Q: The target is small ribosomal subunit protein bS20 from an Acidimicrobiia bacterium: MPHTKSQEKRDRQAIANRGRNRAIRSELKTRTRHVEEAAASGDREAAEQALRIAQKRTDQAVAKGVLKKNTANRRKAKLERLVSSL

The starting binder is a nanobody, numbered sequentially rather than by an antibody scheme: EVQLVESGGGLVQPGGSLRLSCAASGRTFSIELMAWFRQAPGQEREFVAGIFWPNGIILYADSVRGRFTNSRDNSKNTLYLQMNSLRAEDTAVYYCAARLKGSGKGDRITDAMNYWGQGTLVTVSS

Structure prediction before any mutation:
């Protein structure tokens, strides 16, 4: 099937969506790492601040369809347990 | 490449104060964490204080919390460490370190730093 204007638009949108989703997942990984590192250092206040940011970004990723709700809930629960044990 | 230059070390009496500075230059747009470490003779390098650069969250080791204040000047890419109520056990070479976005592995901050300064000596003598 030859290229059409509609196909070209869909291709550009797909490329942009993949880049956005990768950036969102990369930020989630970074925010999760910050919680883990602050907790490992024993700094409760820093860990709680990092947790709030990680929770917010995780919820945003669910809203954008990048992360499934059940996966988000498990990840948030794990980080919450980590910080509460300080 | 990122270059880190520490300054402000010196000799001080117990109970005294010093302020360390670390100026970052080069490709600094990718920095995500800047931190102070210290190493006393015969000991392993240990974390002192850090700042997650994008969000400004500040971390302290338990041994310095309440006595040391970590801060930054984003316009100058400079990290500061105000050290008050200094004790003999604070004597060490203090290093500035930086981690870049998307780099570093391991769970500990000390295992994940990409660049290190040459260090500045702080001596607290009684």
């Amino acid at each position: 099937m030859p290229h059409t204007k509609s196909q070209e638009k869909r291709d550009r949108q797909a490329i942009a969506n993949r880049g956005r989703n990768r950036a969102i997942r990369s930020e989630l990984k970074t925010r999760t790492r910050h919680v883990e590192e602050a907790a490992a250092s024993g700094d409760r206040e820093a860990a709680e601040q990092a947790l709030r940011i990680a929770q917010k970004r995780t919820d945003q990723a669910v809203a954008k369809g990048v992360l499934k709700k059940n996966t988000a809930n498990r990840r948030k629960a794990k980080l919450e347990r980590l910080v509460s044990s300080l | 490449e990122v270059q880190l230059v520490e300054s402000g070390g010196g000799l001080v009496q117990p109970g005294g104060s010093l302020r360390l500075s670390c100026a970052a230059s080069g490709r600094t747009f990718s920095i995500e964490l800047m931190a102070w470490f210290r190493q006393a003779p015969g000991q392993e390098r240990e974390f002192v204080a850090g700042i997650f650069w994008p969000n400004g969250i500040i971390l302290y080791a338990d041994s310095v919390r309440g006595r040391f204040t970590n801060s930054r000047d984003n316009s100058k890419n400079t990290l500061y460490l105000q050290m008050n109520s200094l004790r003999a056990e604070d004597t060490a070479v203090y290093y500035c370190a930086a981690r870049l976005k998307g780099s570093g592995k391991g769970d500990r901050i000390t295992d994940a730093m990409n660049y290190w300064g040459q260090g500045t000596l702080v001596t607290v003598s009684s």

Where do they meet?

A: On the target's helices and an adjoining loop. In the binder's CDR2, F52 rests against target H34, while N55, I57 and L59 cover target A38, A46, Q49, A50 and I53. CDR3 meets target R33 and E37, and framework residues Y60 and R65 hold target D43. All structures and binding changes here are predictions, not measurements.

Q: Does S103W with I109F strengthen binding?

A: No, predicted binding gets far weaker. Binder S103 starts with a backbone hydrogen bond to target R33, and binder I109 lies against target E37. The mutant cannot be placed reliably. Either aromatic ring might crowd the helix.

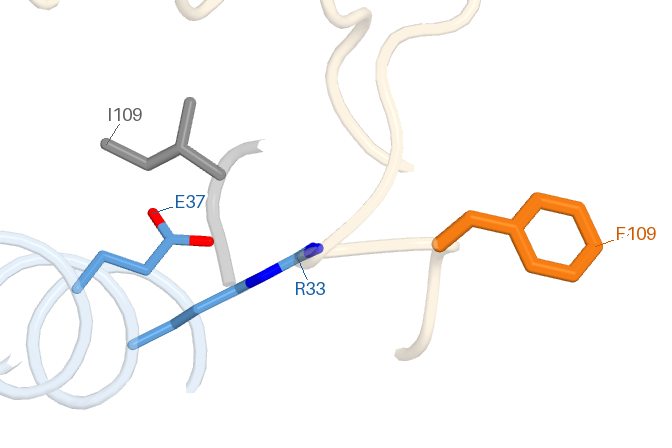
I109F overlaid on the earlier pose near target R33 and E37, with the old side chain gray, the new one orange and target residues blue. These views use one predicted model apiece and draw its polar contacts as dashes; the discussion ignores those that don't recur across predictions.

Q: Any binding benefit from N55D with G102D?

A: Yes, a predicted benefit. Binder D55 still touches target I53, and its negative charge adds a salt bridge to target R31. In CDR3, D102 hydrogen-bonds to target S26, where glycine has no steady contact. Either could help, and both enter the working design.

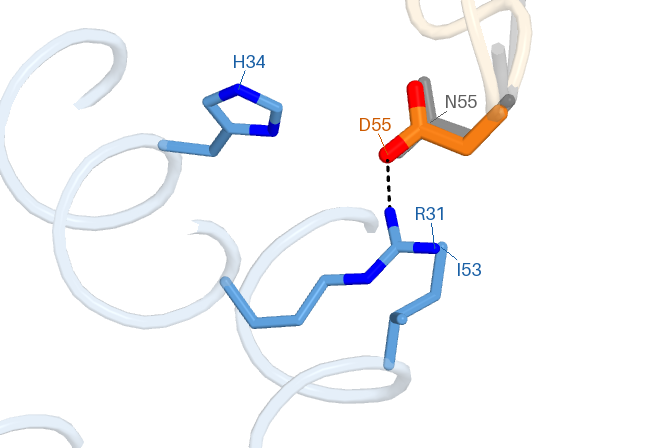
N55D beside target R31, H34 and I53.

Q: Might the mutant with E32N and R99K bind more poorly?

A: Yes, much poorer binding is expected. In the working design, E32 in CDR1 forms a salt bridge with target R33, and R99 in CDR3 forms one with target E37. The mutant has no dependable pose, perhaps because asparagine lacks the charge and lysine lacks arginine's broad tip.

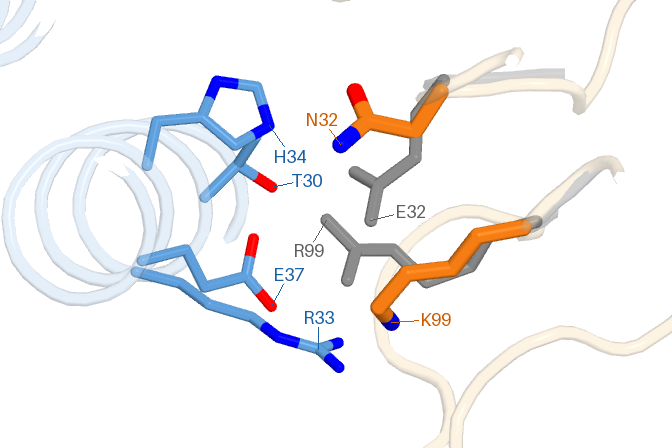
R99K and E32N overlaid on the earlier pose, with target T30, R33, H34 and E37.

Q: R99K with G104R: keep or toss, binding-wise?

A: Toss; predicted binding worsens sharply. Binder R99 already lies against the like-charged target R33, which binder G104 grazes. Another arginine could add repulsion, though the mutant's placement is too uncertain to tell.

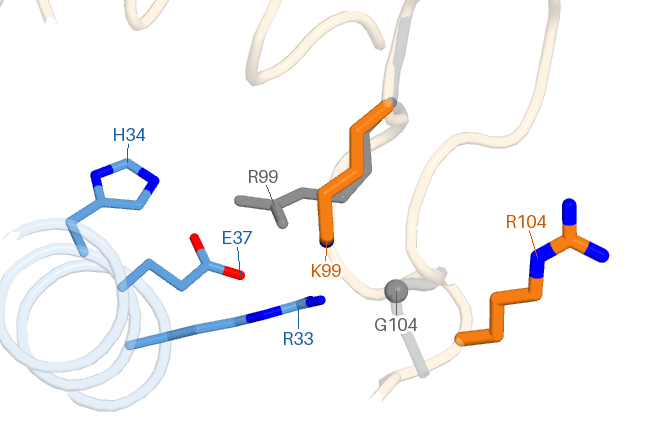
R99K and G104R overlaid on the earlier pose, with target R33, H34 and E37.

Q: Does E32Q with L59R strengthen binding?

A: No, modelled binding gets much weaker, with no clear pose. Glutamine cannot keep binder E32's salt bridge to target R33. Binder L59 covers target A38 and A46, a nonpolar patch that probably suits arginine poorly.

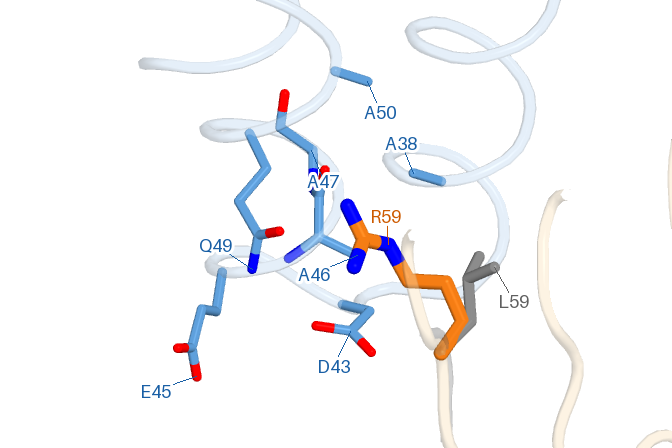
L59R overlaid on the earlier pose, near target A38, D43 and A46.

Q: Any benefit from I58L with G104Y?

A: No predicted benefit, no harm. Either side chain at binder position 58 only brushes target D43 and A46, and binder Y104 gives up glycine's faint contact with target R33. Both positions seem peripheral, and the working design stays unchanged.

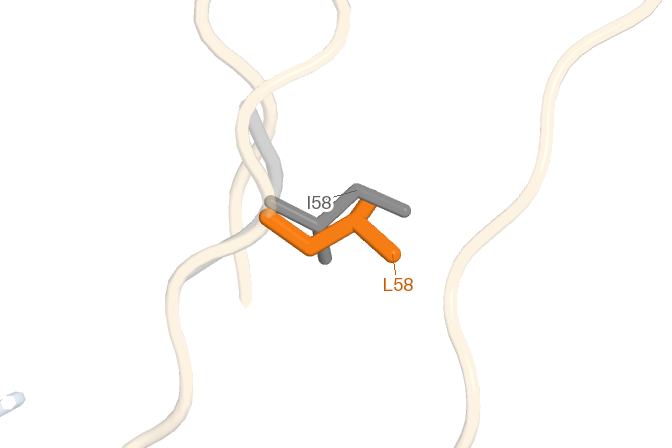
I58L, with no target residue near enough to draw.

Q: Might L59S with R99A bind more poorly?

A: Yes, far poorer binding is expected, and no trustworthy pose emerges. Serine probably cannot cover target A38 and A46 as leucine does, and alanine cannot form arginine's salt bridge to target E37.

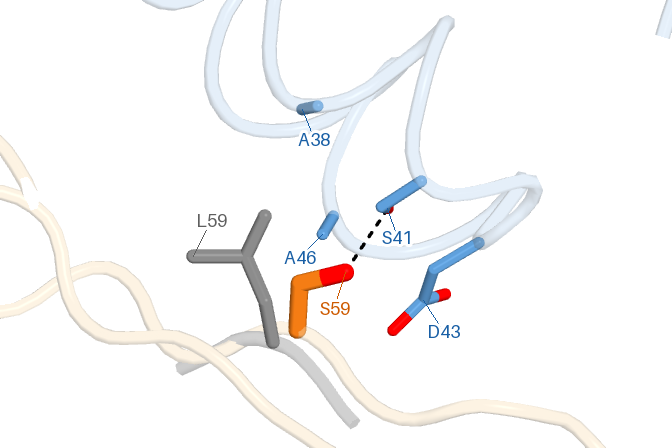
L59S with target A38, S41, D43 and A46.

Q: R99H with D102Q: keep or toss?

A: Toss; computed binding falls steeply. The mutant's contacts are unresolved, but histidine, shorter and mostly neutral, is an unlikely substitute for arginine opposite target E37. Glutamine may also disturb binder D102's hydrogen bond to target S26.

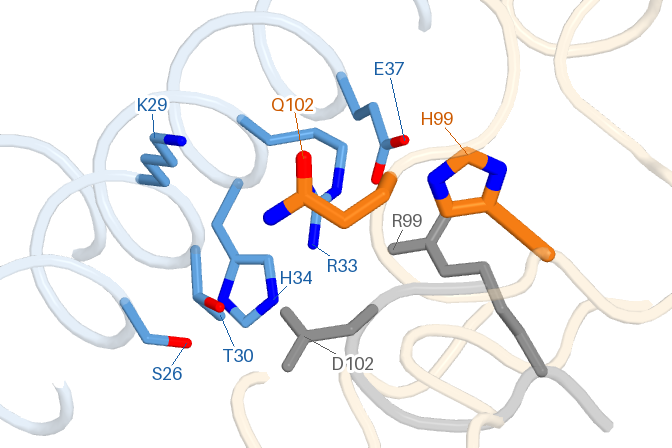
R99H and D102Q with target S26, T30, R33 and E37.

Q: Does I57L with R99N strengthen binding?

A: No, predicted binding is far weaker, without a settled pose. Binder I57 fits against target A46, Q49 and A50, where leucine's different branching might matter. Asparagine also removes the charge that pairs with target E37.

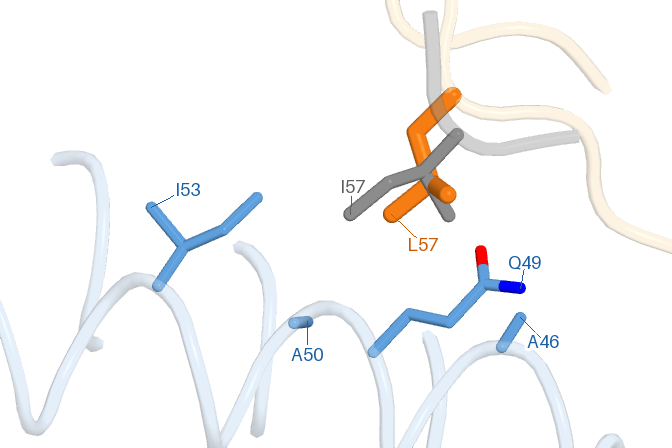
I57L with target A46, Q49, A50 and I53.

Q: Any benefit from R99K with I109L?

A: None; the pair is a predicted liability. Binder K99 keeps the salt bridge to target E37 but no longer lies against target R33, and binder residue 109 shifts from target E37 to S41. Binder E32 gains packing with target R33 and H34 but nears the like-charged E37. Binder D55 and I57 also lose contact with target I53 and A46, respectively. Keeping the charge apparently does not ensure the fit.

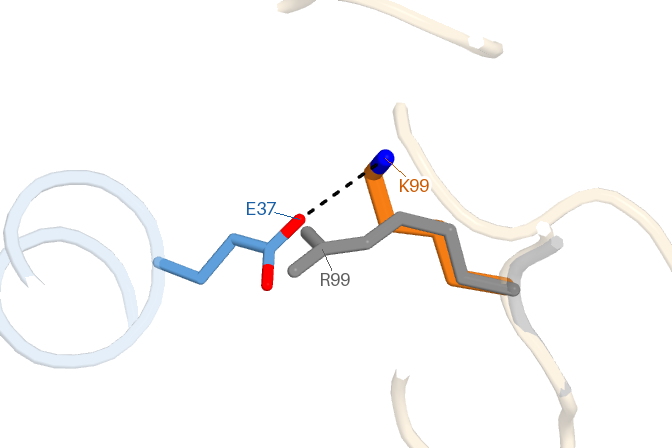
R99K beside target E37, with the old binder overlaid on the new pose.

Q: Might F52H with I58R bind more poorly?

A: Yes, much poorer binding is expected, with no convincing placement. Histidine may be too polar to replace binder F52 against target H34. Arginine adds bulk and charge where binder I58 merely skims target D43 and A46.

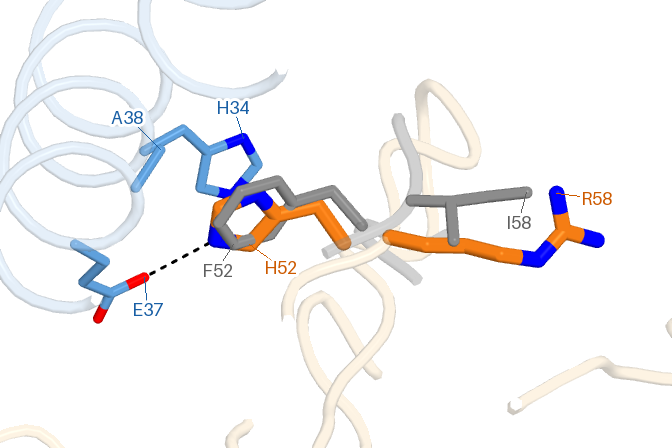
F52H and I58R with target H34, E37 and A38.

Q: F52Y with D55Y: keep or toss?

A: Keep; predicted binding improves. Binder Y52 stays against target H34 and adds a hydrogen bond to target E37. Binder Y55 trades the salt bridge with target R31 for packing against it, retains target I53 and hydrogen-bonds to target R57. A ring with a polar tip plausibly suits that mixed surface. Both mutations join the working design.

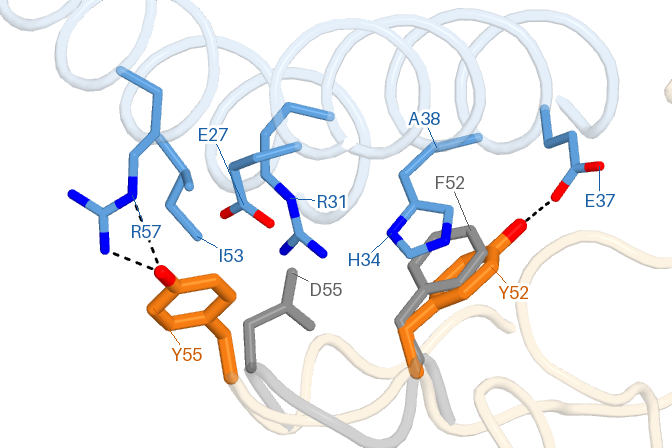
D55Y and F52Y with target R31, H34, E37, I53 and R57.

Q: Does Y52F with L59F strengthen binding?

A: Yes, it greatly strengthens predicted binding, and both carry forward. Binder F52 loses the hydrogen bond but presses against target H34 and E37, while binder residue 59 moves from target A38 and A46 onto D43. Elsewhere, binder W53 gains a backbone hydrogen bond to target R31, binder K101 a salt bridge to target E27, and binder I109 contact with target E37. This suggests a broader settling of the interface, which cannot be credited to either mutation alone.

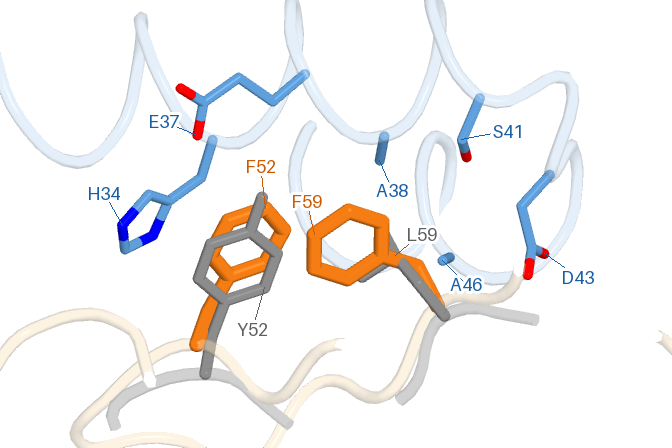
L59F and Y52F with target H34, E37, A38, D43 and A46.

Q: Any benefit from R99K with G106E?

A: None; it is a large predicted liability, and the binder's position becomes uncertain. Lysine may not reproduce arginine's fit against target R33 and E37. Binder G106 hardly reaches target R33, but replacing glycine could restrict the loop's shape.

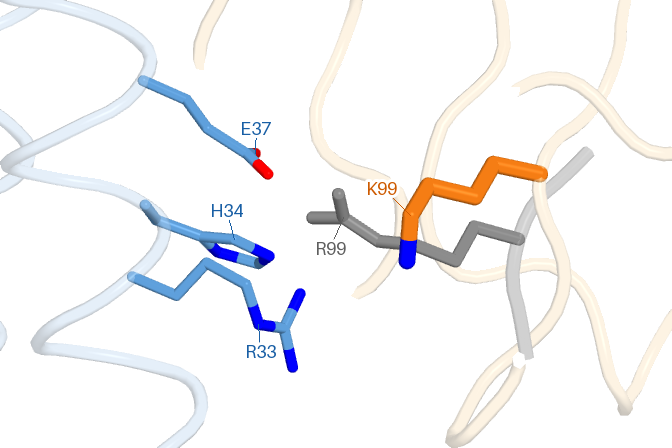
R99K with target R33, H34 and E37.

Q: Might E32S with K101S bind more poorly?

A: Yes, poorer binding is expected. In the working design, E32 now rests on target T30 and hydrogen-bonds to target H34, while K101 touches target S26 and pairs with target E27. The serines seem too short: S32 only grazes its partners and S101 has no steady contact. Binder F52 gains contact with target A38, apparently without making up the loss.

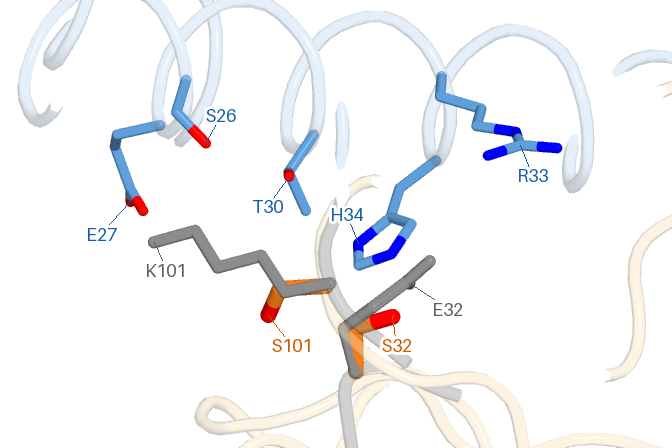
E32S and K101S with target S26, E27, T30 and H34.

Q: R99I with A112S: keep or toss?

A: Toss; modelled binding worsens greatly. Binder I99 loses arginine's contacts with target R33 and E37, and binder S112 loses alanine's slight touch on R33. Binder E32 and Y55 gain contacts with target H34, but the polar links from binder W53, Y55 and K101 to target R31, R57 and E27 disappear.

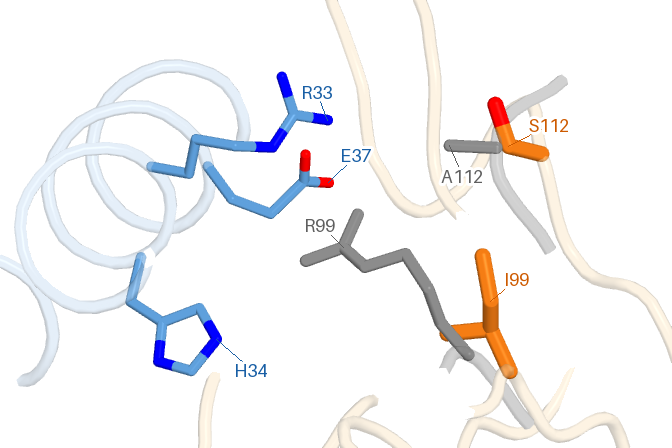
R99I and A112S with target R33, H34 and E37.

Q: Which design comes out best?

A: The one carrying N55Y, L59F and G102D, predicted to bind far better than the start and with a confidently modelled interface: EVQLVESGGGLVQPGGSLRLSCAASGRTFSIELMAWFRQAPGQEREFVAGIFWPYGIIFYADSVRGRFTNSRDNSKNTLYLQMNSLRAEDTAVYYCAARLKDSGKGDRITDAMNYWGQGTLVTVSS

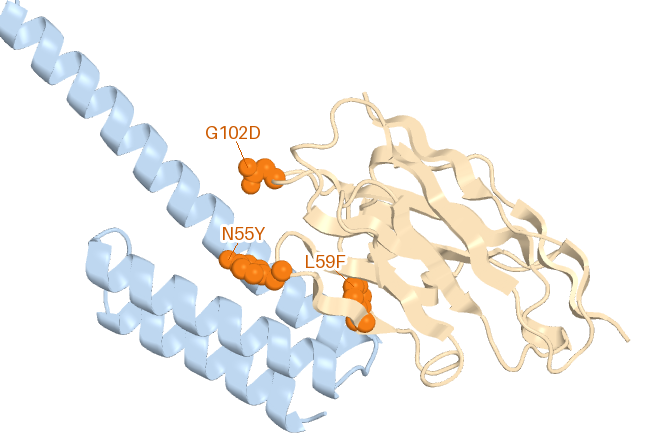
The final complex, with the target pale blue, the binder pale orange and the N55Y, L59F and G102D side chains as orange spheres.

Q: What does this target want from a binder?

A: The predictions favor an aromatic, largely nonpolar CDR2: F52 against target H34 and E37, Y55 among target R31, I53 and R57, I57 over the patch around target A50, and F59 on target D43, which binder Y60 and R65 also hold.

Along the neighboring helix, they favor charged side chains able to reach polar partners: binder E32 to target H34, R99 to target E37, K101 to target E27 and D102 to target S26.

They disfavor replacing binder R99, since every mutant that does so fares worse, even with lysine. Mutants with serine or arginine at binder position 59, histidine at 52, or a replacement for E32 or I109 also lose ground. Because all mutations come in pairs, these preferences for single positions remain inferences.